Interviewer: The target is protein kinase C delta type-like, from Hyloidea, possibly a single domain.

Target sequence: MPCSTHVLLGLEYLSCGDLDQLLQSKGRLDVNSTRFYAAEMVCGIQHLHAKGIIHRDLKPENILVAETGHVKITDFGLALENMHGDRTATDHAGTEGYIAPEMDAGEEYNAAVDWFSFGVIINKMITGEREYKPKLFNESTSGAKNIILQSDSCNFSQ

Starting minibinder: MSKKTRELLEYILESLEKIDDDEDADEKDYKELFKILRKEMAEFFENGNVDPAIAVIFAPVAYVGGEDPKEVVKELKEDIKEILKNN

This is the structural model for those sequences.
Amino acid sequence: MPCSTHVLLGLEYLSCGDLDQLLQSKGRLDVNSTRFYAAEMVCGIQHLHAKGIIHRDLKPENILVAETGHVKITDFGLALENMHGDRTATDHAGTEGYIAPEMDAGEEYNAAVDWFSFGVIINKMITGEREYKPKLFNESTSGAKNIILQSDSCNFSQ
Amino acid sequence: MSKKTRELLEYILESLEKIDDDEDADEKDYKELFKILRKEMAEFFENGNVDPAIAVIFAPVAYVGGEDPKEVVKELKEDIKEILKNN
Repeated sequence: MPCSTHVLLGLEYLSCGDLDQLLQSKGRLDVNSTRFYAAEMVCGIQHLHAKGIIHRDLKPENILVAETGHVKITDFGLALENMHGDRTATDHAGTEGYIAPEMDAGEEYNAAVDWFSFGVIINKMITGEREYKPKLFNESTSGAKNIILQSDSCNFSQ
Repeated sequence: MSKKTRELLEYILESLEKIDDDEDADEKDYKELFKILRKEMAEFFENGNVDPAIAVIFAPVAYVGGEDPKEVVKELKEDIKEILKNN
């Protein structure tokens, strides 16, 4: 039970809460929060991929936010295993709005589909929009540029 | 910004400038370019060179649905140039 050890404080810490719930509550996130959550997800995705796992259903609902502010990727029901090297897949999976174009097209795909989904999540954190919009880099997306300029975000030594 | 991140952004920018300067490029050419760029960016991430802001530009590079690809390219070029200028 992800929330059980923090019952007294944990109801608002509710580590069972997810990024979608947080975004519904706040609309969008400030640059520091976005940078922190993005770095956590990057490390999580790299960890999965190093183990030959492609998640295939990354979305805010599947990113749990712990009381510490750390995140956890959950819900591996659509995940593929043993995806090392040049291996590819062609079957369709995921949630509308987060599915990489190559997967939607029925083409061969690899772990890159998770990075597409991650990009959509980042966009939603910055802009509050679930889907990509052509005007992604307006004032609401200037935070992404600041994240780049201020961050060696997934520094393995930290 | 890391040197590897800068090199990737410069590569993407050059590729976008080339297709934008190609008056004969059609929708199929743009889709093919975006497919190549998605592959390059994914490989960049797999090599441990992940920067969240690069992930953000990944979605525009991948998305070619109901939007004018020339407009997407124009906006993406401007954003990459601003990122490179500020670092």

Every structure and ranking here is predicted, not measured.

How does the first candidate, with binder changes F45E, P52S and V56F, fare?

Designer: It ranks worse, with no reliable pose. Originally, Phe45 rests on the target's Trp115, Pro52 on its Ala38, and Val56 among its Ile122, Ile126, Phe137 and Ala144. Charge or extra bulk may suit these nonpolar surfaces poorly.

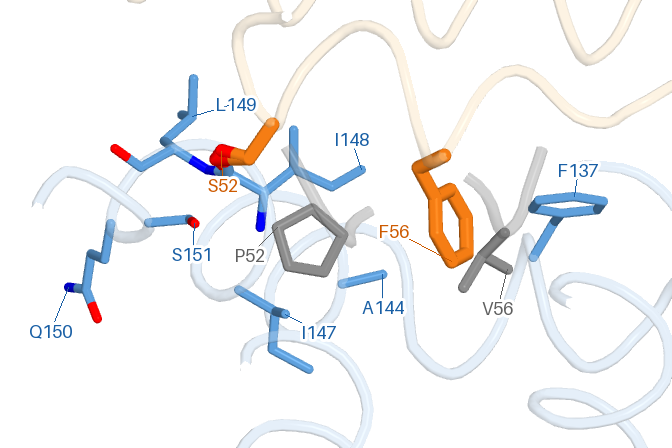
V56F and P52S near target Phe137 and Ile148, with old side chains gray, new ones orange and target residues blue. These views use one predicted model apiece and draw its polar contacts as dashes; some don't hold up in repeat predictions, and the text doesn't count them.

Interviewer: What about E75Q?

Designer: It ranks better and becomes the incumbent. Glu75, in helix 4, lies against target Pro134; glutamine only grazes that loop. The binder shifts, bringing Arg38 onto target Phe116 but breaking its salt bridge to target Glu102. These contacts don't clearly explain the gain.

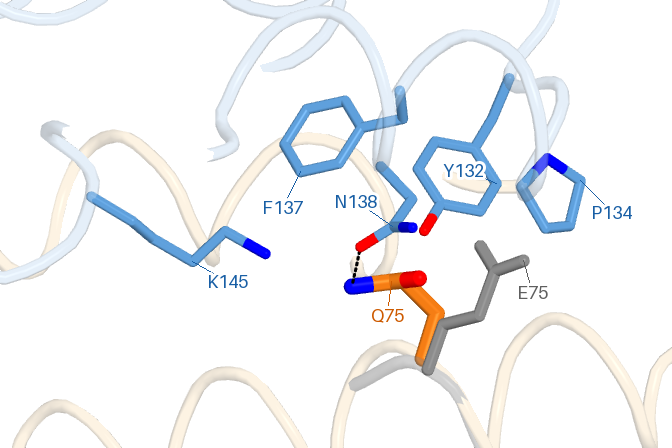
E75Q near target Pro134 and Phe137, with the old binder overlaid on the new pose.

Interviewer: And E46R, V56S and E71P?

Designer: Far worse, with no dependable pose. In the incumbent, Glu46 hydrogen-bonds to target His49 and Trp115, Val56 meets target Phe137, and Glu71 meets target Pro134. Charge reversal, lost hydrophobic contact or proline within a helix could each be responsible.

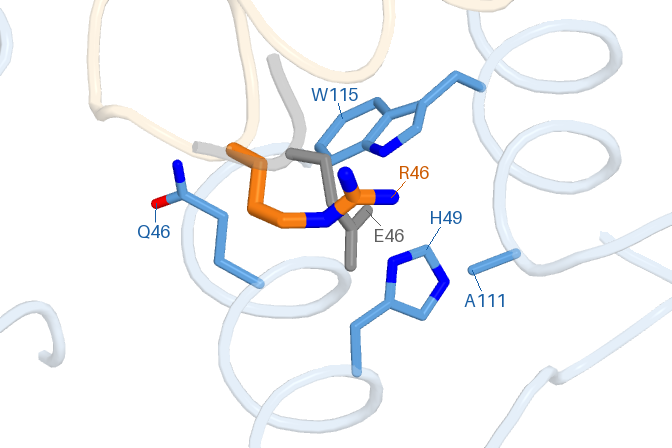
E46R beside target His49 and Trp115.

Interviewer: How about A42L with P60S?

Designer: This also ranks far worse, and its placement is uncertain. Ala42 sits against target Ala112 and Trp115, where leucine may not fit, while serine may lose Pro60's packing against target Tyr132.

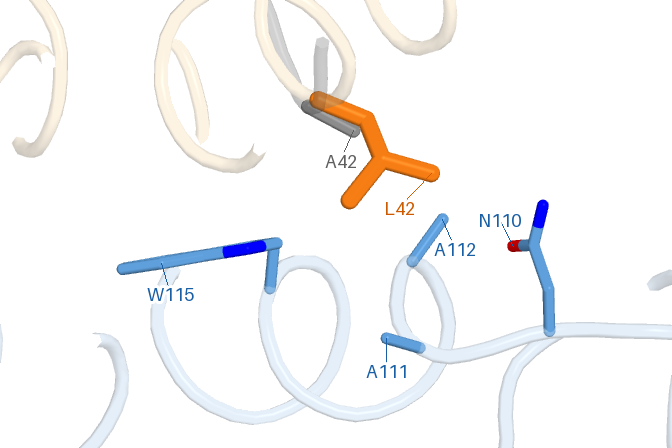
A42L near target Ala112 and Trp115, overlaid on the earlier pose.

Interviewer: What do A53N, F58I and Y63R do?

Designer: They rank worse. In helix 3, Phe58 covers target Trp115, Phe118 and Gly119, whereas isoleucine hardly reaches the surface. That loss may outweigh Asn53's new contact with target Ile148 and Arg63's hydrogen bond to the target's Arg130 backbone.

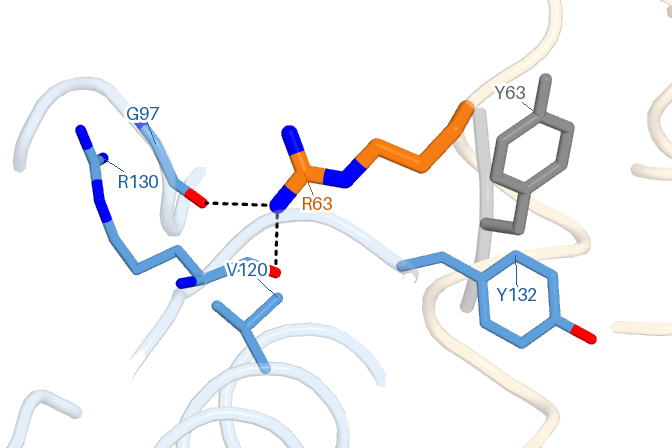
Y63R near target Arg130 and Tyr132.

Interviewer: And Y63R alone?

Designer: Worse again. The binder's loop residue Tyr63 only brushes target Tyr132. Arginine bonds to the target's Gly97 backbone and meets its Phe116, but binder Ala62 leaves target Gly119. An added hydrogen bond need not improve a design.

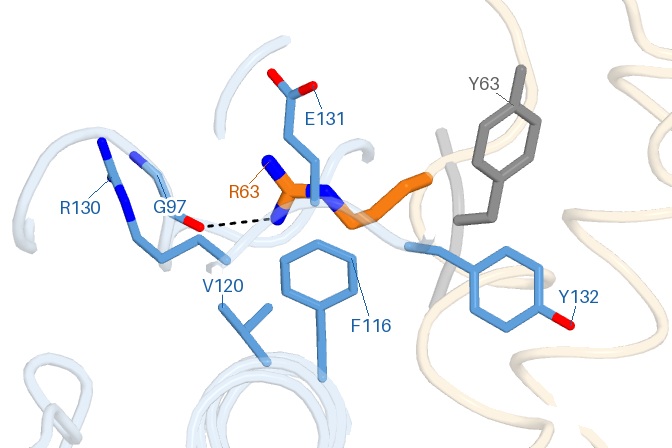
Y63R near target Gly97 and Phe116.

Interviewer: What happens with A59S and P60I?

Designer: The pair ranks worse. Ala59 nestles against target Ile122, Asn123 and Phe137; in the shifted pose, serine meets target Gly119 instead. Ile60 keeps target Tyr132 and adds Phe137. A hydroxyl in a snug site, or the larger neighbour, may unseat helix 3.

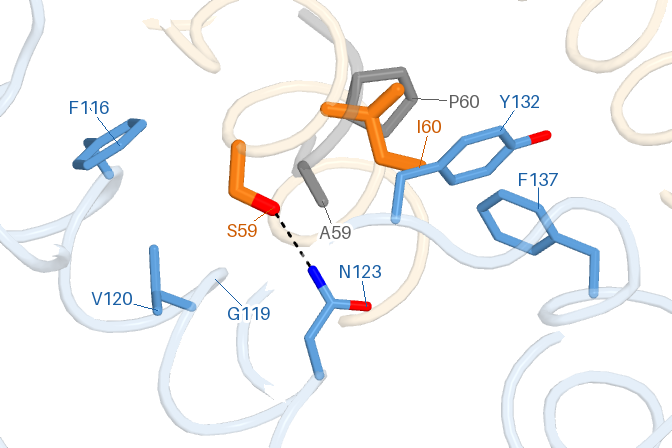
A59S and P60I near target Gly119 and Tyr132, with the old binder overlaid on the new pose.

Interviewer: And A55Y, F58I and P60Y?

Designer: Worse, with a different pose. Position 55 moves from target Phe118 to Lys145, position 58 from the target's Trp115 patch to Phe137, and position 60 from target Tyr132 to Pro101 and Phe116. The tyrosines may be too large for the earlier arrangement.

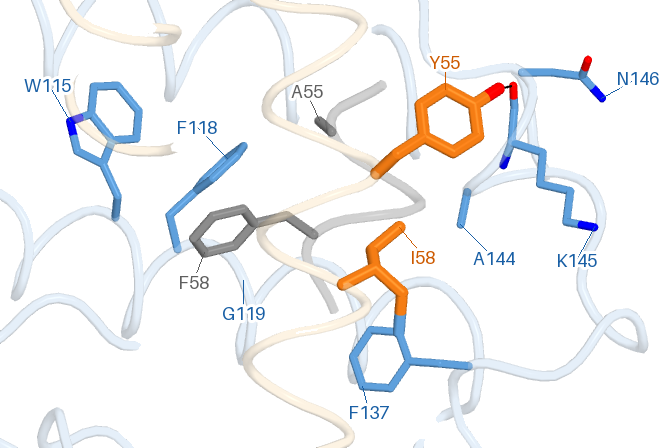
F58I and A55Y with target Trp115, Phe137 and Lys145.

Interviewer: Where does E67R land?

Designer: It ranks worse. This loop glutamate skims target Tyr132, and arginine skims target Asn123 and Lys133 as the pose shifts. Repulsion from that lysine is possible, but such faint contacts settle little.

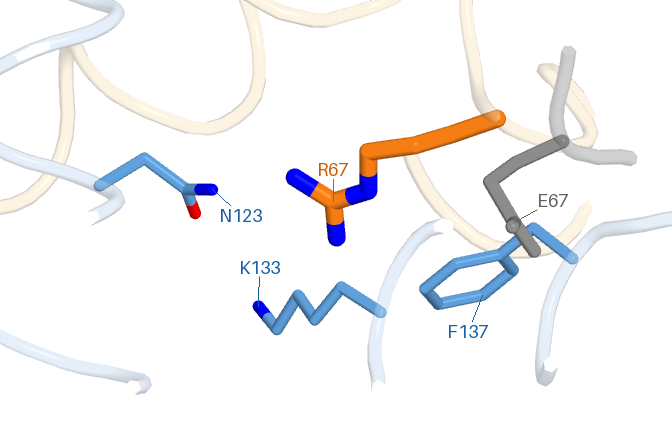
E67R near target Asn123 and Lys133, with the old binder overlaid on the new pose.

Interviewer: What about E32K, R38Y and A53N?

Designer: This candidate ranks better, and all three carry forward. In helix 2, Arg38 lies against target Phe116; tyrosine keeps that contact, adds target Ala112 and hydrogen-bonds to target Glu102. A ring with a polar tip seems suited to this mixed surface. Binder Lys39 also gains a salt bridge to that glutamate. Lys32 has no stable contact and position 53 stays peripheral, so Tyr38 is the likeliest contributor, though it isn't isolated.

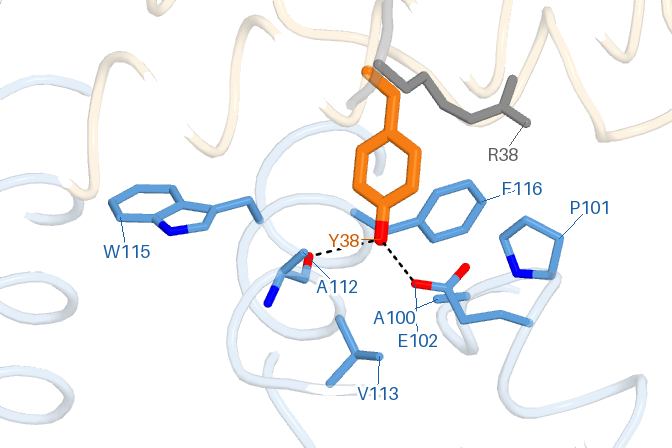
R38Y among target Glu102, Ala112 and Phe116.

Interviewer: How do F58I, A59V and Q75A fare?

Designer: They rank worse. Ile58 keeps target Trp115 but loses Phe118 and Gly119, position 59 slides from target Asn123 to Gly119, and Ala75 loses glutamine's hydrogen bond to the target's Pro134 backbone. Branched isoleucine may again be a poor substitute for a broad ring.

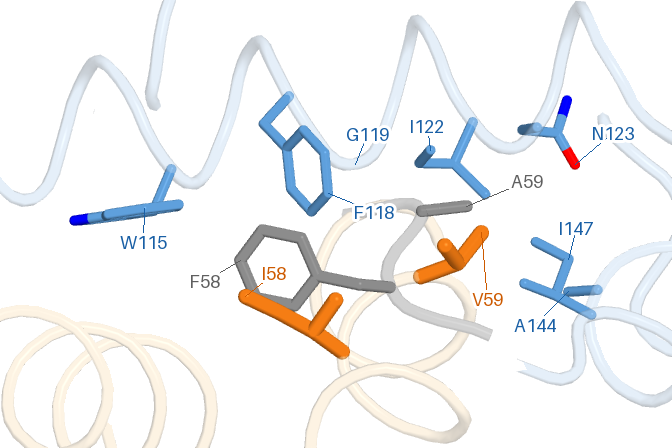
A59V and F58I near target Trp115, Phe118 and Gly119.

Interviewer: And D79I?

Designer: About the same, so the incumbent stays. This helix 4 position trades target Phe137 for Ala144, and gains and losses elsewhere appear to cancel.

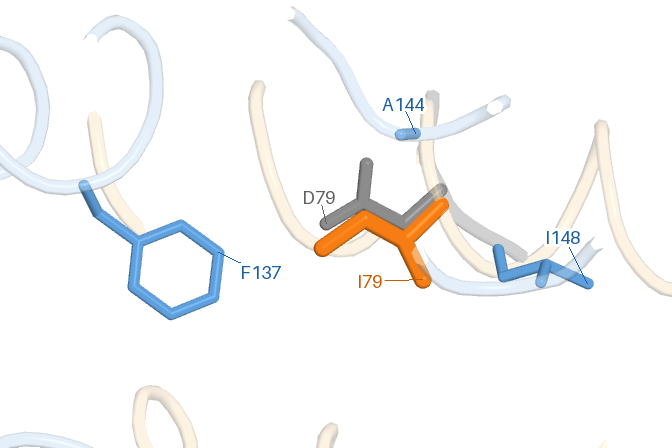
D79I near target Phe137 and Ala144, with the old binder overlaid on the new pose.

Interviewer: What comes of P52T with V56L?

Designer: A better ranking, and both are kept. Pro52, early in helix 3, simply rests against target Arg35. Threonine, with a hydroxyl and a backbone NH that proline lacks, hydrogen-bonds to target Arg35, Asn146 and the Ile147 backbone. Leu56 retains valine's contacts with target Arg35 and Phe137 and extends to Thr34. Either the bonding or the reach could help.

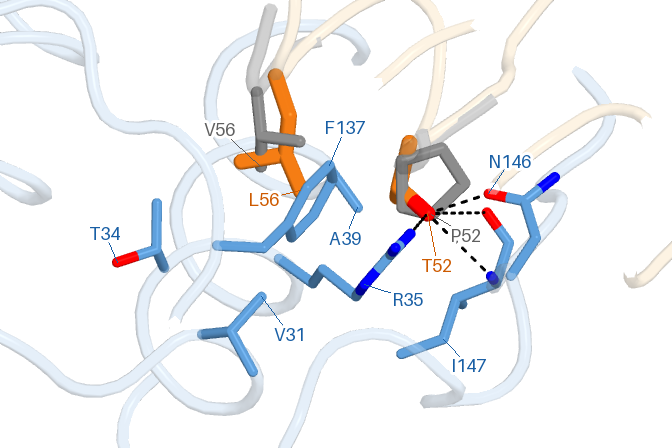
V56L and P52T near target Thr34, Arg35 and Asn146.

Interviewer: How about E67Q?

Designer: It ranks roughly level and isn't kept. Glu67 touches target Pro134, while glutamine lies along target Glu131 and Tyr132, bonding to the latter's backbone without evident benefit.

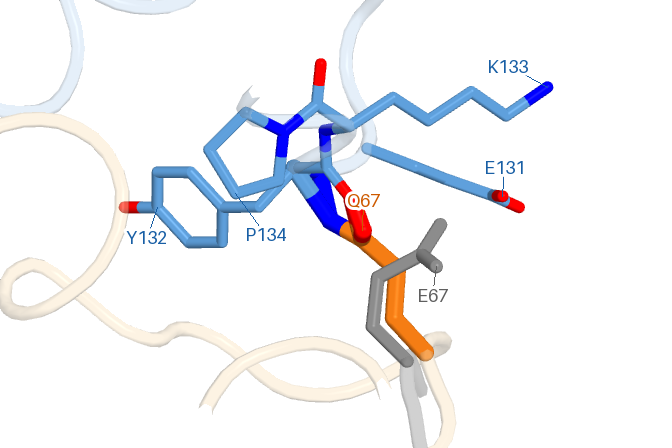
E67Q beside target Glu131, Tyr132 and Pro134.

Interviewer: And N53T, F58R and Y63I?

Designer: Far worse, and the binder sits differently. Thr53 loses asparagine's hydrogen bonds to target Arg35 and Asn146, and Ile63 finds no steady partner. Arg58 leaves the target's Trp115 and Phe118 for its Ile122, Asn123 and Ile148, suggesting that the aromatic patch accommodates this charge poorly.

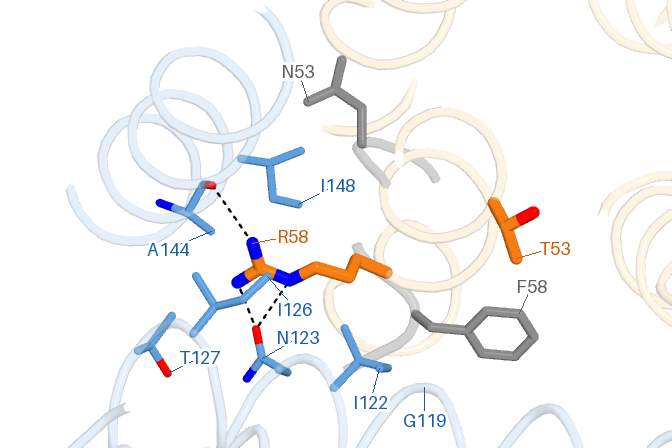
F58R and N53T with target Ile122, Asn123 and Ile148.

Interviewer: What about K39R, F45Q and E46I?

Designer: These rank far worse too. Arg39 preserves the salt bridge to target Glu102. However, Gln45 loses phenylalanine's contact with target Val42, and Ile46 meets target Ala111 in place of glutamate's hydrogen bonds to His49 and Trp115. Those helix 2 losses are the likelier causes.

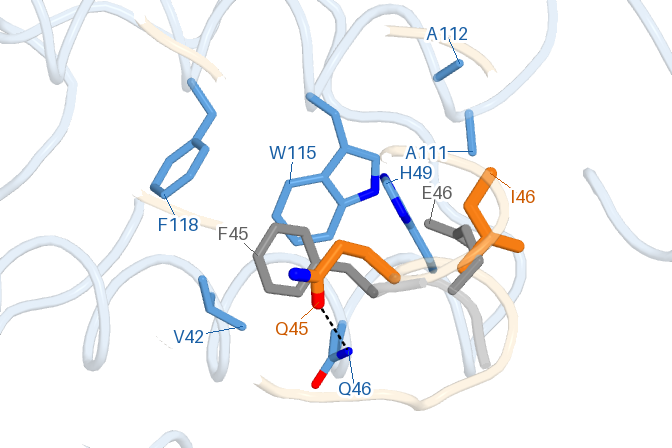
E46I and F45Q near target Val42, His49 and Trp115.

Interviewer: And I57L, E67Q and Q75A?

Designer: Together they rank better and are kept. Position 57 moves from target Leu136 to Phe137, Gln67 leaves target Pro134 to bond with the Tyr132 backbone, and Ala75 settles against that proline, which Gln75 only grazes. Since E67Q alone makes little difference, the gain probably involves the other changes or the combination.

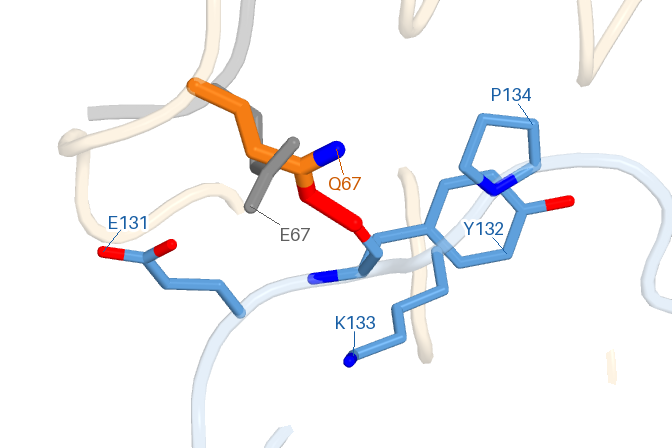
E67Q beside target Tyr132 and Pro134.

Interviewer: Which design is best overall?

Designer: That last candidate, which ranks far better than the start and has a confidently predicted interface. It carries E32K, R38Y, P52T, A53N, V56L, I57L, E67Q and E75A.

Final sequence: MSKKTRELLEYILESLEKIDDDEDADEKDYKKLFKILYKEMAEFFENGNVDTNIALLFAPVAYVGGQDPKEVVKALKEDIKEILKNN

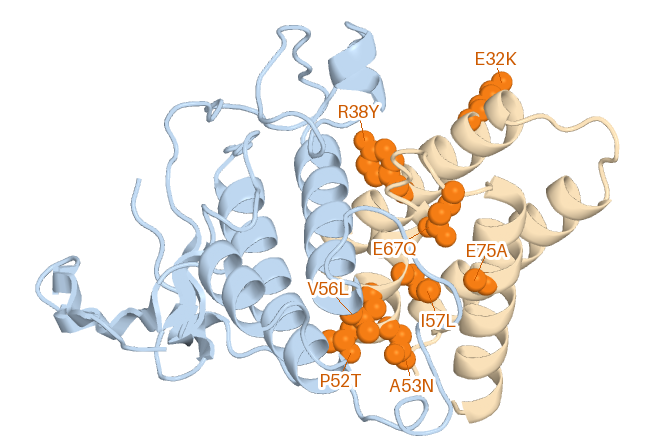
The final complex, with the target pale blue, the binder pale orange and changed side chains as orange spheres.

Interviewer: What does this target want from a binder?

Designer: The predictions favor aromatic binder residues around the target's Trp115, Phe116 and Phe118: Tyr38, Phe45 and Phe58, with small alanines at 42, 55 and 59. They favor polar partners around that core: Lys39 for target Glu102, Glu46 for target His49 and Trp115, and Thr52 and Asn53 for target Arg35, beside Leu56. Nonpolar Leu57, Pro60 and Ala75 meet the target's loop from Tyr132 to Phe137.

They disfavor arginine at binder positions 63 and 67. Candidates replacing Phe45, Glu46, Phe58, Pro60 or those three alanines also rank worse, though always with several changes at once, so each position's share remains an inference.